User: The site on AFR070Wp, a protein from Eremothecium, poses a mixed chemical problem. Greasy side chains lie beside exposed backbone that wants hydrogen-bond partners, with charged residues close by. A binder has to bury the first, satisfy the second and cope with the third, all on one small face. Here are the starting sequences.

Target, AFR070Wp: MTDTRDRAPFPYGIKSFDFHTYIPLADPAPALRFRDAVCSEFQDALRSGAANAYEPHMGSIGPHVEAGLGMFEFDVCDADVFTRMLHFFQLNHGPLSVLIHPRTERGELWDHTEGALWLGAQVALDLGALADEAHL

Starting binder, a 74-residue minibinder: MTEKEIEEVLAELEAEGYSESVLRVMRNVLEGIEAIPTDENFETVLRFFNLSDEDRADGMEIYRRVMAQLAAAR

Predicted structure:
């Protein structure tokens, strides 16, 4: 059987969701252990490409510029996996801040503001970087 | 460390023959070097990157060298 990618689509034209977890650089191990726990829990989704894990950033990247924080990202391209991942994060993020946002045709600024969900304390984002990307 | 400072250090290390794997990971983790409070914390961070034991030891050697350079700049 050569068909390996049957995914549950998101409704309303949403393409995917990104989960950004911020890493307190003064004590980074708990956040990195949480990342490993997510990778373990979702290993089948990561193998199939229904979700993707990205290497942690131990500093600023893109709009994620808050001093003293790094960030790691997962994205999710399957609606059933999204439901599972959302609940896993809700139950297990502890004191960590998490930005969960859709990827939509409305653009990066909307996705990170009006369309965003937060677990824990909100983290300031460089919105100018998002507006510049949209303009470009 | 600034992106420029990191790139200058990595250029020197590349000329010394460190592996591409080590250089790639250190480009990332050196950005946090001033915020991460101890050698033990930094070593713990490196264990979360996909490095061989030899490359991780090289990473700690680089870290200590950079820390010595930063201390000497005062």

How does the starting binder approach this, and how far can the answers be trusted?

Advisor: Everything here is computed: a model supplies the structures and judges the interfaces, and no binding is measured. In the modelled complex, the binder's second helix, the loop after it and its third helix meet the target. Binder Arg24 forms a salt bridge with target Glu55, and binder Asn28 hydrogen-bonds to the backbone of target Pro56 and Met58. Further along, binder Ala35 and Ile36 lean on target Leu25, while Val45, Phe48 and Phe49 cover greasy parts of the target. This is the first working design, and each mutant is compared with whichever design holds that place at the time.

User: Start with Val29 to Ile. Val29 sits on the binder's second helix, against target Met58. Could this change boost the avidity of the binder for the target?

Advisor: No, it is predicted to reduce binding, and by a large margin. The working design stays as it is. The model finds no placement it trusts for this mutant, so there are no new contacts to read. Ile is only slightly larger than Val and just as greasy; perhaps the extra bulk is hard to fit here, but the contacts can't confirm that.

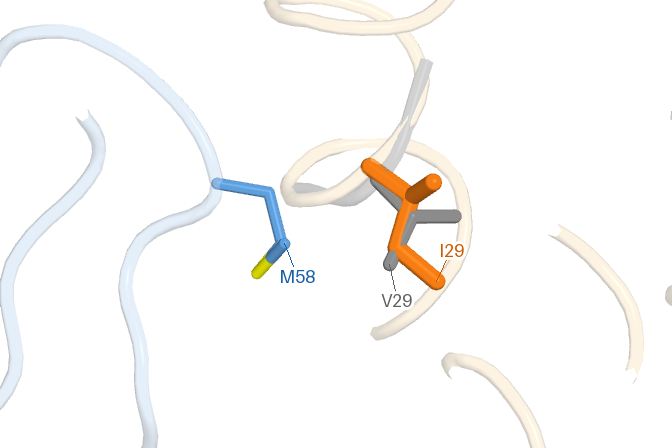
Val29 to Ile on the binder, with the old side chain in gray, the new one in orange and target Met58 in blue. In every panel, a dashed line is a polar contact in that particular model; the text goes by what most predictions agree on, which may be fewer bonds.

User: Next, Ile36 to Leu. Ile36 is in the loop between the binder's second and third helices and rests on target Leu25. Sort this change into one of three bins: stronger binder, weaker binder, or no change.

Advisor: Weaker binder, by prediction, so Ile36 stays in the working design. Leu36 still rests on target Leu25, and no other contact is seen to shift. The two side chains are equally greasy and differ mainly in shape. The contacts alone don't explain the drop.

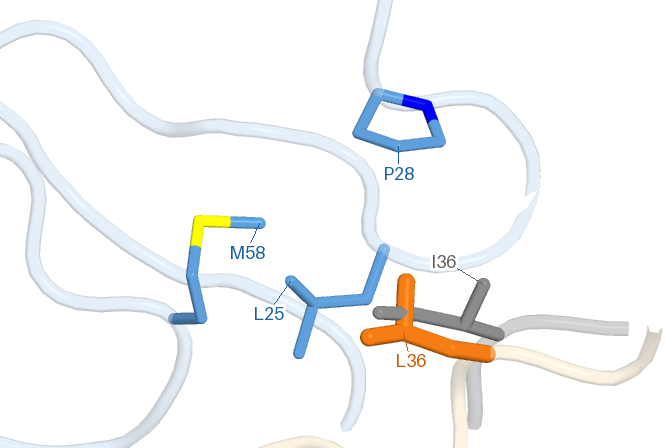
Ile36 to Leu on the binder, with target Leu25, Pro28 and Met58.

User: What about Asn28 to Trp? Asn28, on the second helix, uses its side chain to hydrogen-bond to the backbone of target Pro56 and Met58. Does this mutant outperform the working design at binding?

Advisor: No, it is predicted to underperform badly, and Asn28 is kept. The model has no confident arrangement for the complex, so Trp28 can't be assigned contacts. A likely reason is that Trp is far bulkier than Asn and lacks the amide group that serves the target's backbone.

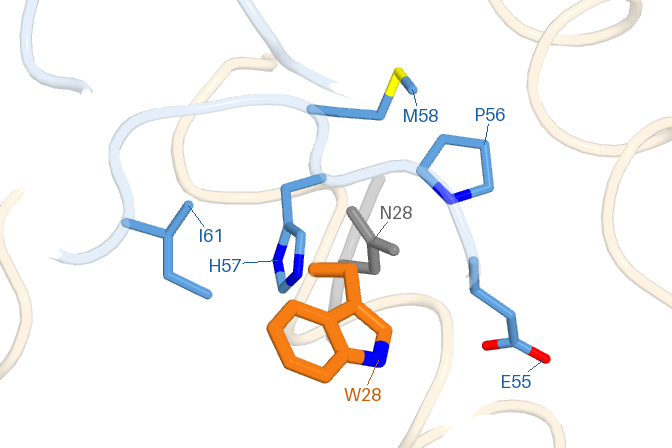
Asn28 to Trp on the binder, with target Glu55, Pro56, His57, Met58 and Ile61.

User: Now the third helix: Phe48 to Tyr. Phe48 lies against target Leu32, Arg33 and Asp36. Could the added hydroxyl boost the avidity of the binder for the target?

Advisor: No, the model predicts weaker binding, so Phe48 stays. Yet Tyr48 gains contacts: it hydrogen-bonds to target Asp36 and to the backbone of target Leu32, and touches Pro56. Binder Asn41 and Ala35 also pick up hydrogen bonds to target Ala26. Against that, binder Val45 loses target Leu32, and binder Phe49 loses Pro56. Perhaps the new polar contacts don't repay the disturbed greasy ones, but a contact list can't settle it.

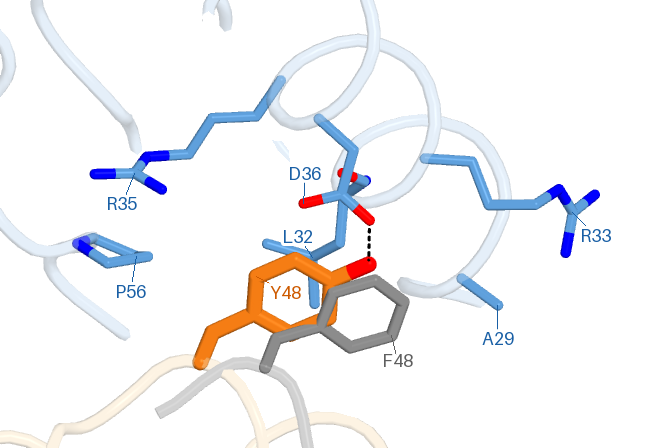
Phe48 to Tyr on the binder, with target Ala29, Leu32, Arg33, Arg35, Asp36 and Pro56.

User: Back to the loop, with Ile36 to Phe. Ile36 still touches only target Leu25. Is this a stronger binder, a weaker binder, or no change?

Advisor: Weaker binder, the model predicts, and Ile36 is retained. Phe36 keeps target Leu25 and adds Met58, while binder Asn41 gains contact with target Pro28. More contact doesn't bring a better prediction here. With Leu and Phe both falling short, position 36 seems particular about shape as well as greasiness, though that is an inference.

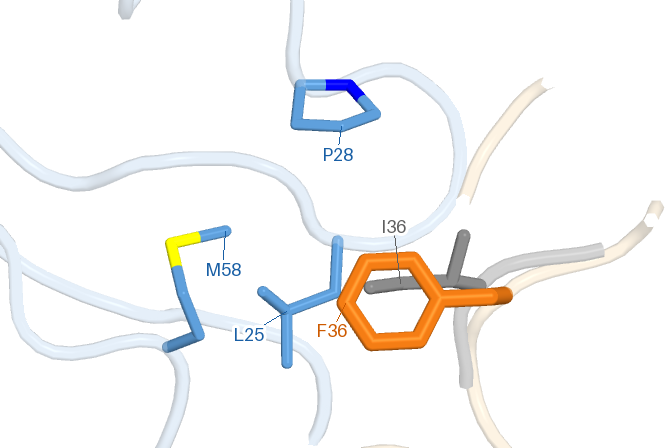
Ile36 to Phe on the binder, with target Leu25, Pro28 and Met58.

User: Try Phe49 to Asn. Phe49 is in the loop at the end of the third helix and covers target Glu55, Pro56 and Met58. Does the mutant outperform the working design?

Advisor: No, it is expected to underperform by a wide margin. Phe49 remains in the working design. No dependable pose emerges for Asn49, so its contacts are unknown. Asn is smaller and polar, so it probably can't replace the greasy cover that Phe gives Pro56 and Met58.

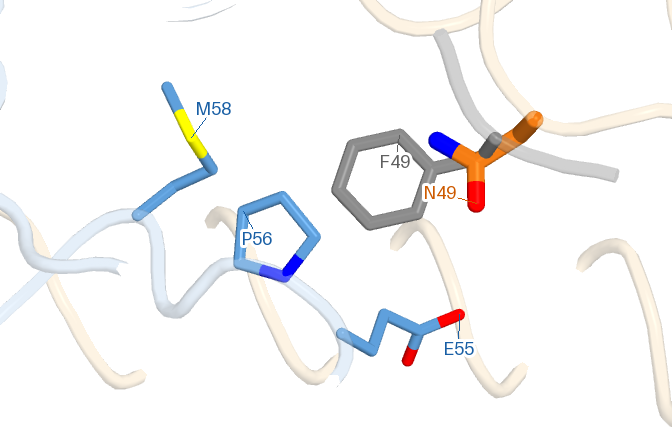
Phe49 to Asn on the binder, laid onto the earlier design's pose, with target Glu55, Pro56 and Met58.

User: Same position, but Phe49 to Lys. The new side chain is long and positively charged, and target Glu55 is among the residues Phe49 touches. Could that boost avidity?

Advisor: No, binding is predicted to weaken, again by a lot, and Phe49 stays. The model can't place this mutant with confidence either. An opposite charge nearby evidently isn't enough in the prediction. Lys also gives up the aromatic ring, which is probably the larger loss beside Pro56 and Met58.

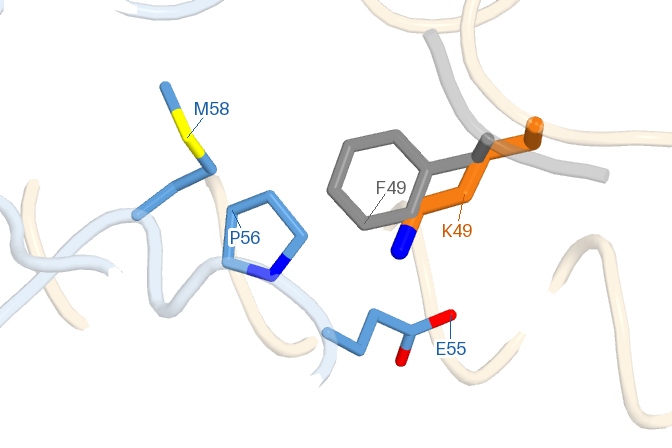
Phe49 to Lys on the binder, laid onto the earlier design's pose, with target Glu55, Pro56 and Met58.

User: Now the salt bridge. Arg24, on the second helix, pairs with target Glu55. Which bin does Arg24 to Gln belong in: stronger, weaker, or no change?

Advisor: Weaker binder, by a large predicted margin, so Arg24 is kept. The modelled complex is too uncertain to show what Gln24 touches. Gln is polar but uncharged, so it can't form a salt bridge with Glu55, and that is the likely cost.

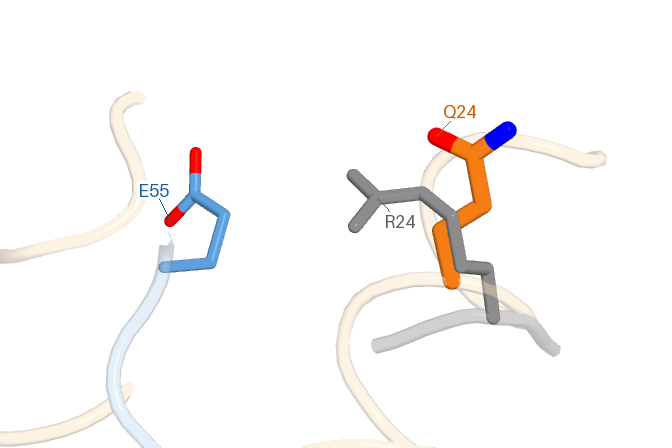
Arg24 to Gln on the binder, with target Glu55.

User: And Arg24 to Tyr, which gives up the same pairing with target Glu55 but brings an aromatic ring? Does it outperform the working design?

Advisor: No, it is predicted to underperform, and heavily. Arg24 holds its place. Once more there is no trustworthy pose to describe. Tyr carries no positive charge, just as Gln doesn't, so both results fit a need for charge opposite Glu55.

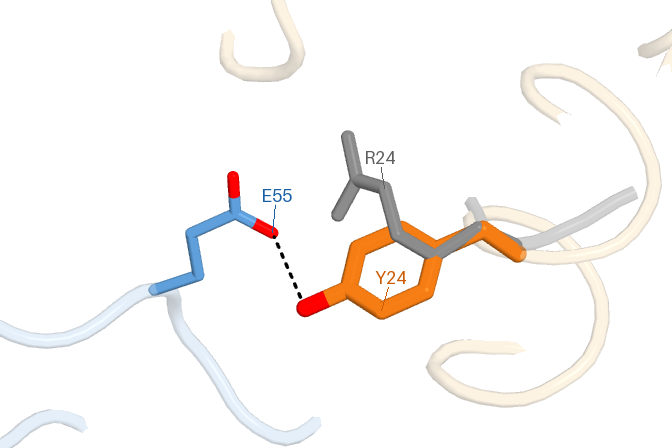
Arg24 to Tyr on the binder, with target Glu55.

User: Asn and Lys both remove the ring at position 49. Phe49 to Trp keeps an aromatic side chain and makes it larger. Could it boost the avidity of the binder against target Glu55, Pro56 and Met58?

Advisor: No, it is expected to bind much less well, and the working design keeps Phe49. The model doesn't commit to a pose, so Trp49 has no contacts to report. Trp is aromatic and greasy but bigger than Phe, so the space here may be too tight for it.

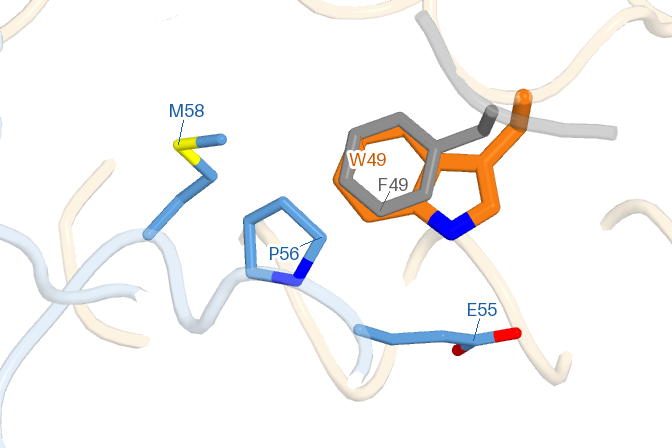
Phe49 to Trp on the binder, with target Glu55, Pro56 and Met58.

User: Return to position 48 with Phe48 to Met. Phe48 lies against target Leu32, Arg33 and Asp36, and Met swaps a rigid ring for a flexible chain. Stronger, weaker, or no change?

Advisor: Stronger binder, by a large predicted margin. Phe48 to Met is carried forward. Met48 reaches target Ile23, Pro28, Ala31, Leu32 and Pro56, and its own backbone hydrogen-bonds to Arg35. Nearby, binder Asn41 and Thr44 now touch Pro28, and Thr44 also touches Ala29. There are losses too: binder Gly32 drops its backbone hydrogen bond with target Met58, and Val45 no longer touches Leu32. The likely gain is that a flexible, greasy chain can follow a greasy surface that the ring only partly covers.

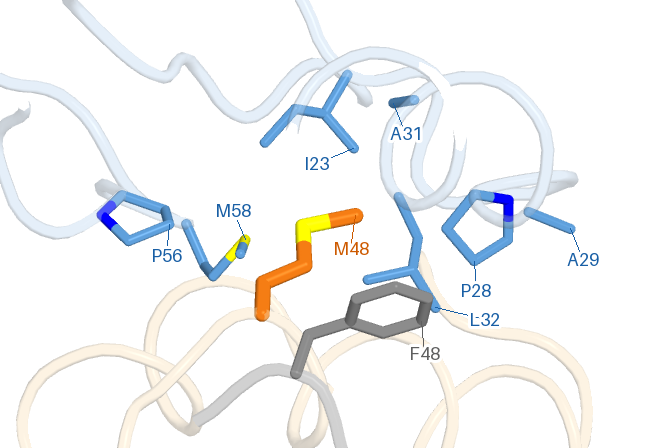
Phe48 to Met on the binder, with target Ile23, Pro28, Ala29, Ala31, Leu32, Pro56 and Met58.

User: With Met48 in place, consider Val45 to Ile. Val45, on the third helix, touches target Pro28 and Met58. Does this mutant outperform the new working design?

Advisor: No, they are predicted to perform about alike, so Val45 stays. Ile45 touches the same two target residues, while neighbouring Met48 loses its contact with Pro28. Ile is a close greasy match for Val, which probably explains why so little changes.

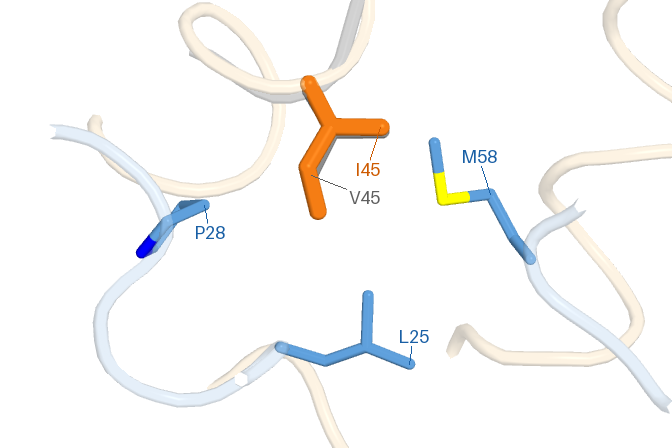
Val45 to Ile on the binder, with target Leu25, Pro28 and Met58.

User: Does Met48 alter the answer for Phe49 to Asn? Phe49 still covers target Glu55, Pro56 and Met58. Could the change boost avidity in this background?

Advisor: No, it is predicted to reduce binding by a wide margin here as well, and Phe49 is kept. The pose is again unreliable, so no new contacts can be given. The same explanation may hold: a small polar side chain is a poor substitute for a greasy ring at this spot.

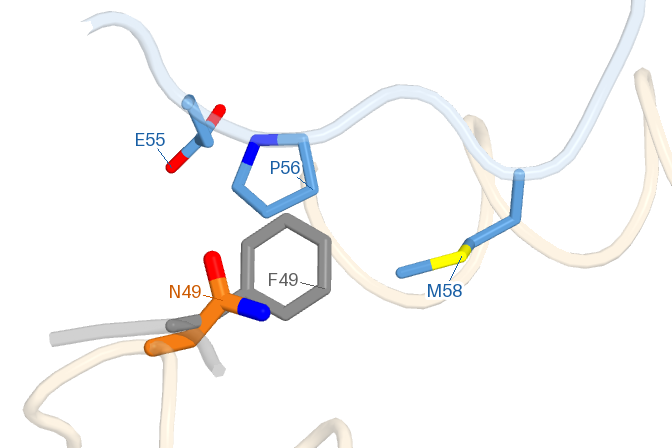
Phe49 to Asn on the binder carrying Met48, laid onto the earlier design's pose, with target Glu55, Pro56 and Met58.

User: Now Gly32 to Asn, in the loop after the second helix. With no side chain, Gly32 makes only faint contact with target Leu25 and Met58. Sort it: stronger, weaker, or no change?

Advisor: Stronger binder, by a clear predicted margin, so Asn32 joins Met48 in the working design. Asn32 rests on target Leu25, and its side chain hydrogen-bonds to the backbone of Met58. Binder Glu31 now hydrogen-bonds to target Ser60, and Met48 touches Met58 but lets go of Pro28. Binder Pro37 also loses Ala26. The simplest reading is that Asn supplies a polar group where Gly has none.

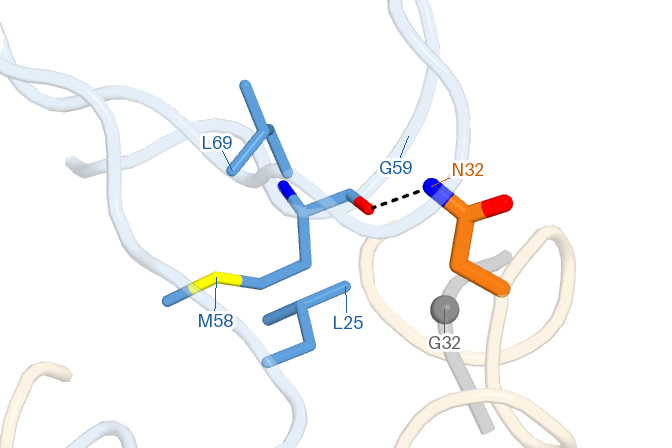
Gly32 to Asn on the binder, with target Leu25, Met58, Gly59 and Leu69.

User: Take Val29 to Ile again, now that Met48 and Asn32 are present. Val29 still touches target Met58. Does the mutant outperform the working design?

Advisor: No, the two are predicted to perform about alike, and Val29 is retained. Ile29 keeps the contact with Met58, and binder Pro37 regains Ala26. The same change is predicted to be very costly in the starting binder, so its effect seems to depend on the surrounding design. The contacts don't show why.

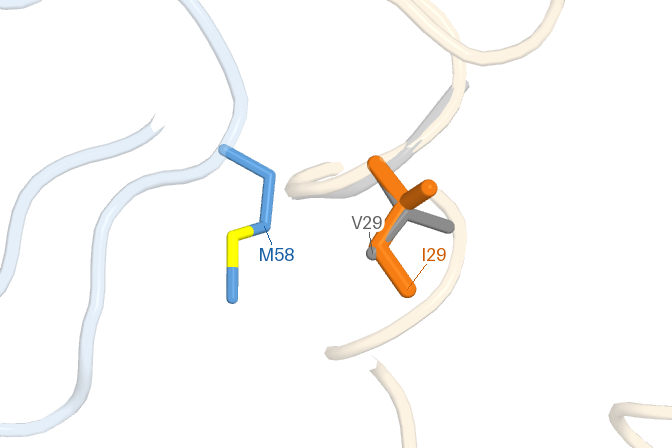
Val29 to Ile on the binder carrying Met48 and Asn32, with target Met58.

User: Consider Asn41 to Met on the third helix. Asn41 touches target Pro28, and its side chain hydrogen-bonds to the backbone of Ala26. Could a greasier residue boost avidity?

Advisor: No, the model predicts a large drop in binding, so Asn41 stays. It offers no firm placement for Met41. Met is greasy enough to suit Pro28, but its side chain is a poor replacement for an amide in hydrogen bonding to backbone, which may be what costs it.

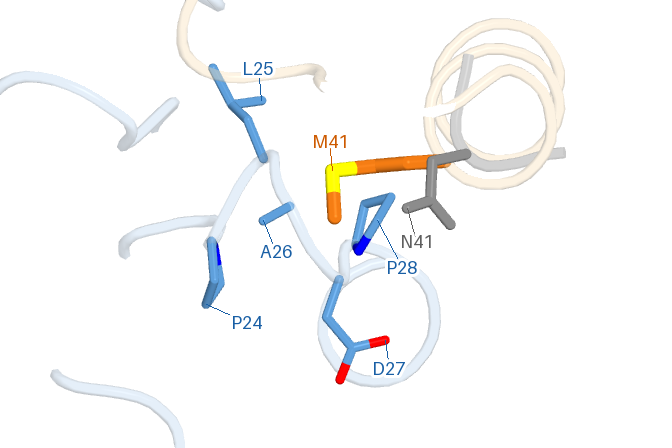
Asn41 to Met on the binder, laid onto the earlier design's pose, with target Pro24, Leu25, Ala26, Asp27 and Pro28.

User: Val45 to Asp goes from greasy to charged, against target Pro28 and Met58. Stronger, weaker, or no change?

Advisor: Weaker binder, by a large predicted margin, and Val45 stays. There is no reliable pose from which to read contacts. A negative charge is probably unwelcome against Pro28 and Met58, whereas greasy Ile at this position is predicted to be about as good as Val.

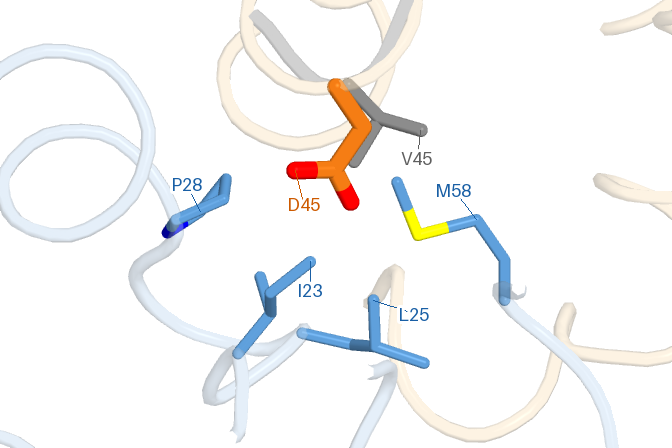
Val45 to Asp on the binder, laid onto the earlier design's pose, with target Ile23, Leu25, Pro28 and Met58.

User: Next door on the same helix, Thr44 to Glu. Thr44 touches target Pro28, Ala29 and Leu32. Does this mutant outperform the working design?

Advisor: No, it is predicted to underperform by a large margin, so Thr44 is kept. The modelled position of the binder is too doubtful to list contacts. Glu is larger than Thr and negatively charged, a likely mismatch for three greasy neighbours.

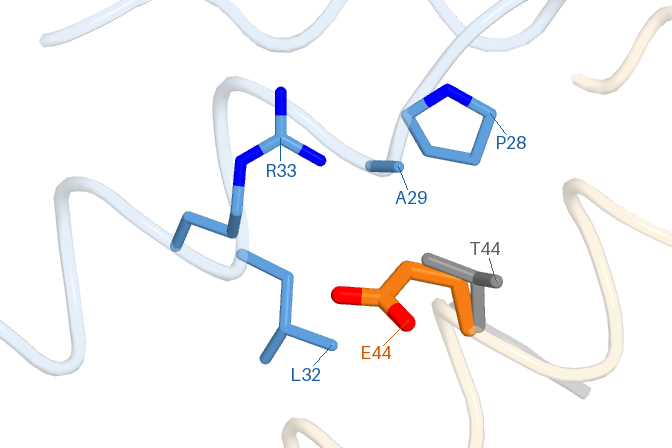
Thr44 to Glu on the binder, laid onto the earlier design's pose, with target Pro28, Ala29, Leu32 and Arg33.

User: And Asn32 to Leu? Asn32 rests on target Leu25 and hydrogen-bonds through its side chain to the backbone of Met58. Could Leu boost avidity by favoring the greasy contact?

Advisor: No, binding is expected to fall by a wide margin, and Asn32 stays. The model gives no settled pose for Leu32. Leu is about the size of Asn but can't form the side-chain hydrogen bond to Met58's backbone, which is the likely loss.

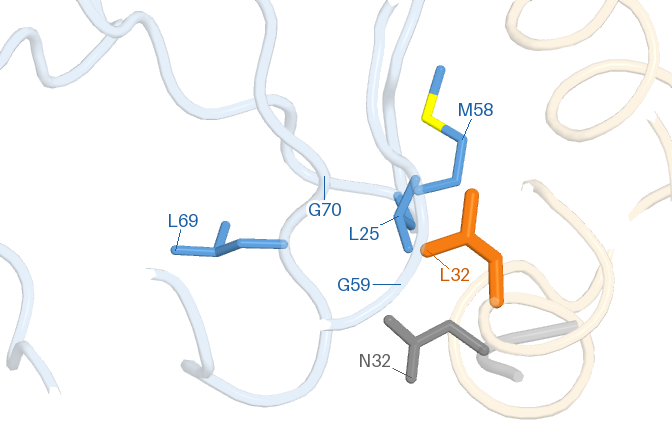
Asn32 to Leu on the binder, laid onto the earlier design's pose, with target Leu25, Met58, Gly59, Leu69 and Gly70.

User: Which design comes out best overall, and what does this target want from a binder?

Advisor: The best prediction belongs to the starting binder with two changes, Phe48 to Met and Gly32 to Asn. It is expected to bind far better than the start, though whether it binds at all is untested.

Final binder: MTEKEIEEVLAELEAEGYSESVLRVMRNVLENIEAIPTDENFETVLRMFNLSDEDRADGMEIYRRVMAQLAAAR

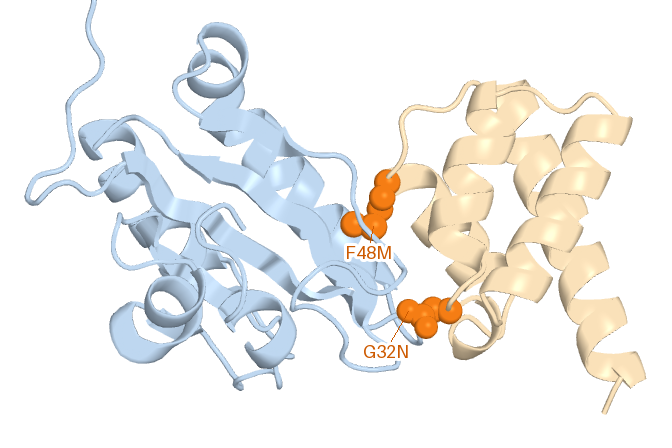
The whole final complex, with the target in pale blue, the binder in pale orange and the side chains that differ from the start as orange spheres.

The predictions favor a binder that matches each patch of the target in kind. Opposite target Glu55, they favor a positive charge: Arg24 holds up, while Gln and Tyr do not. Where the target exposes backbone, they favor amide side chains. Asn28 serves Pro56 and Met58, Asn32 serves Met58, and Asn41 serves Ala26; the greasy or bulky replacements tried for these Asn residues all fall far behind.

Over the greasy surface, fit matters as well as greasiness. Position 48 favors flexible Met over Phe or Tyr, reaching Ile23, Ala31, Leu32 and Met58 in the final design. Position 49 favors Phe, with Asn, Lys and Trp all much worse. Position 36 favors Ile over Leu or Phe. Position 45 accepts Val or Ile but not Asp, and position 44 favors small Thr over charged Glu. Position 29 takes Val safely; Ile there is predicted to be harmful in the starting binder and neutral in the later one.

What to avoid, then, is negative charge facing Pro28 and its neighbours, loss of the positive charge opposite Glu55, and greasy replacements for the Asn side chains that hydrogen-bond to backbone. Counting contacts is also a weak guide: Tyr48 and Phe36 both gain some, yet both are predicted to bind less well.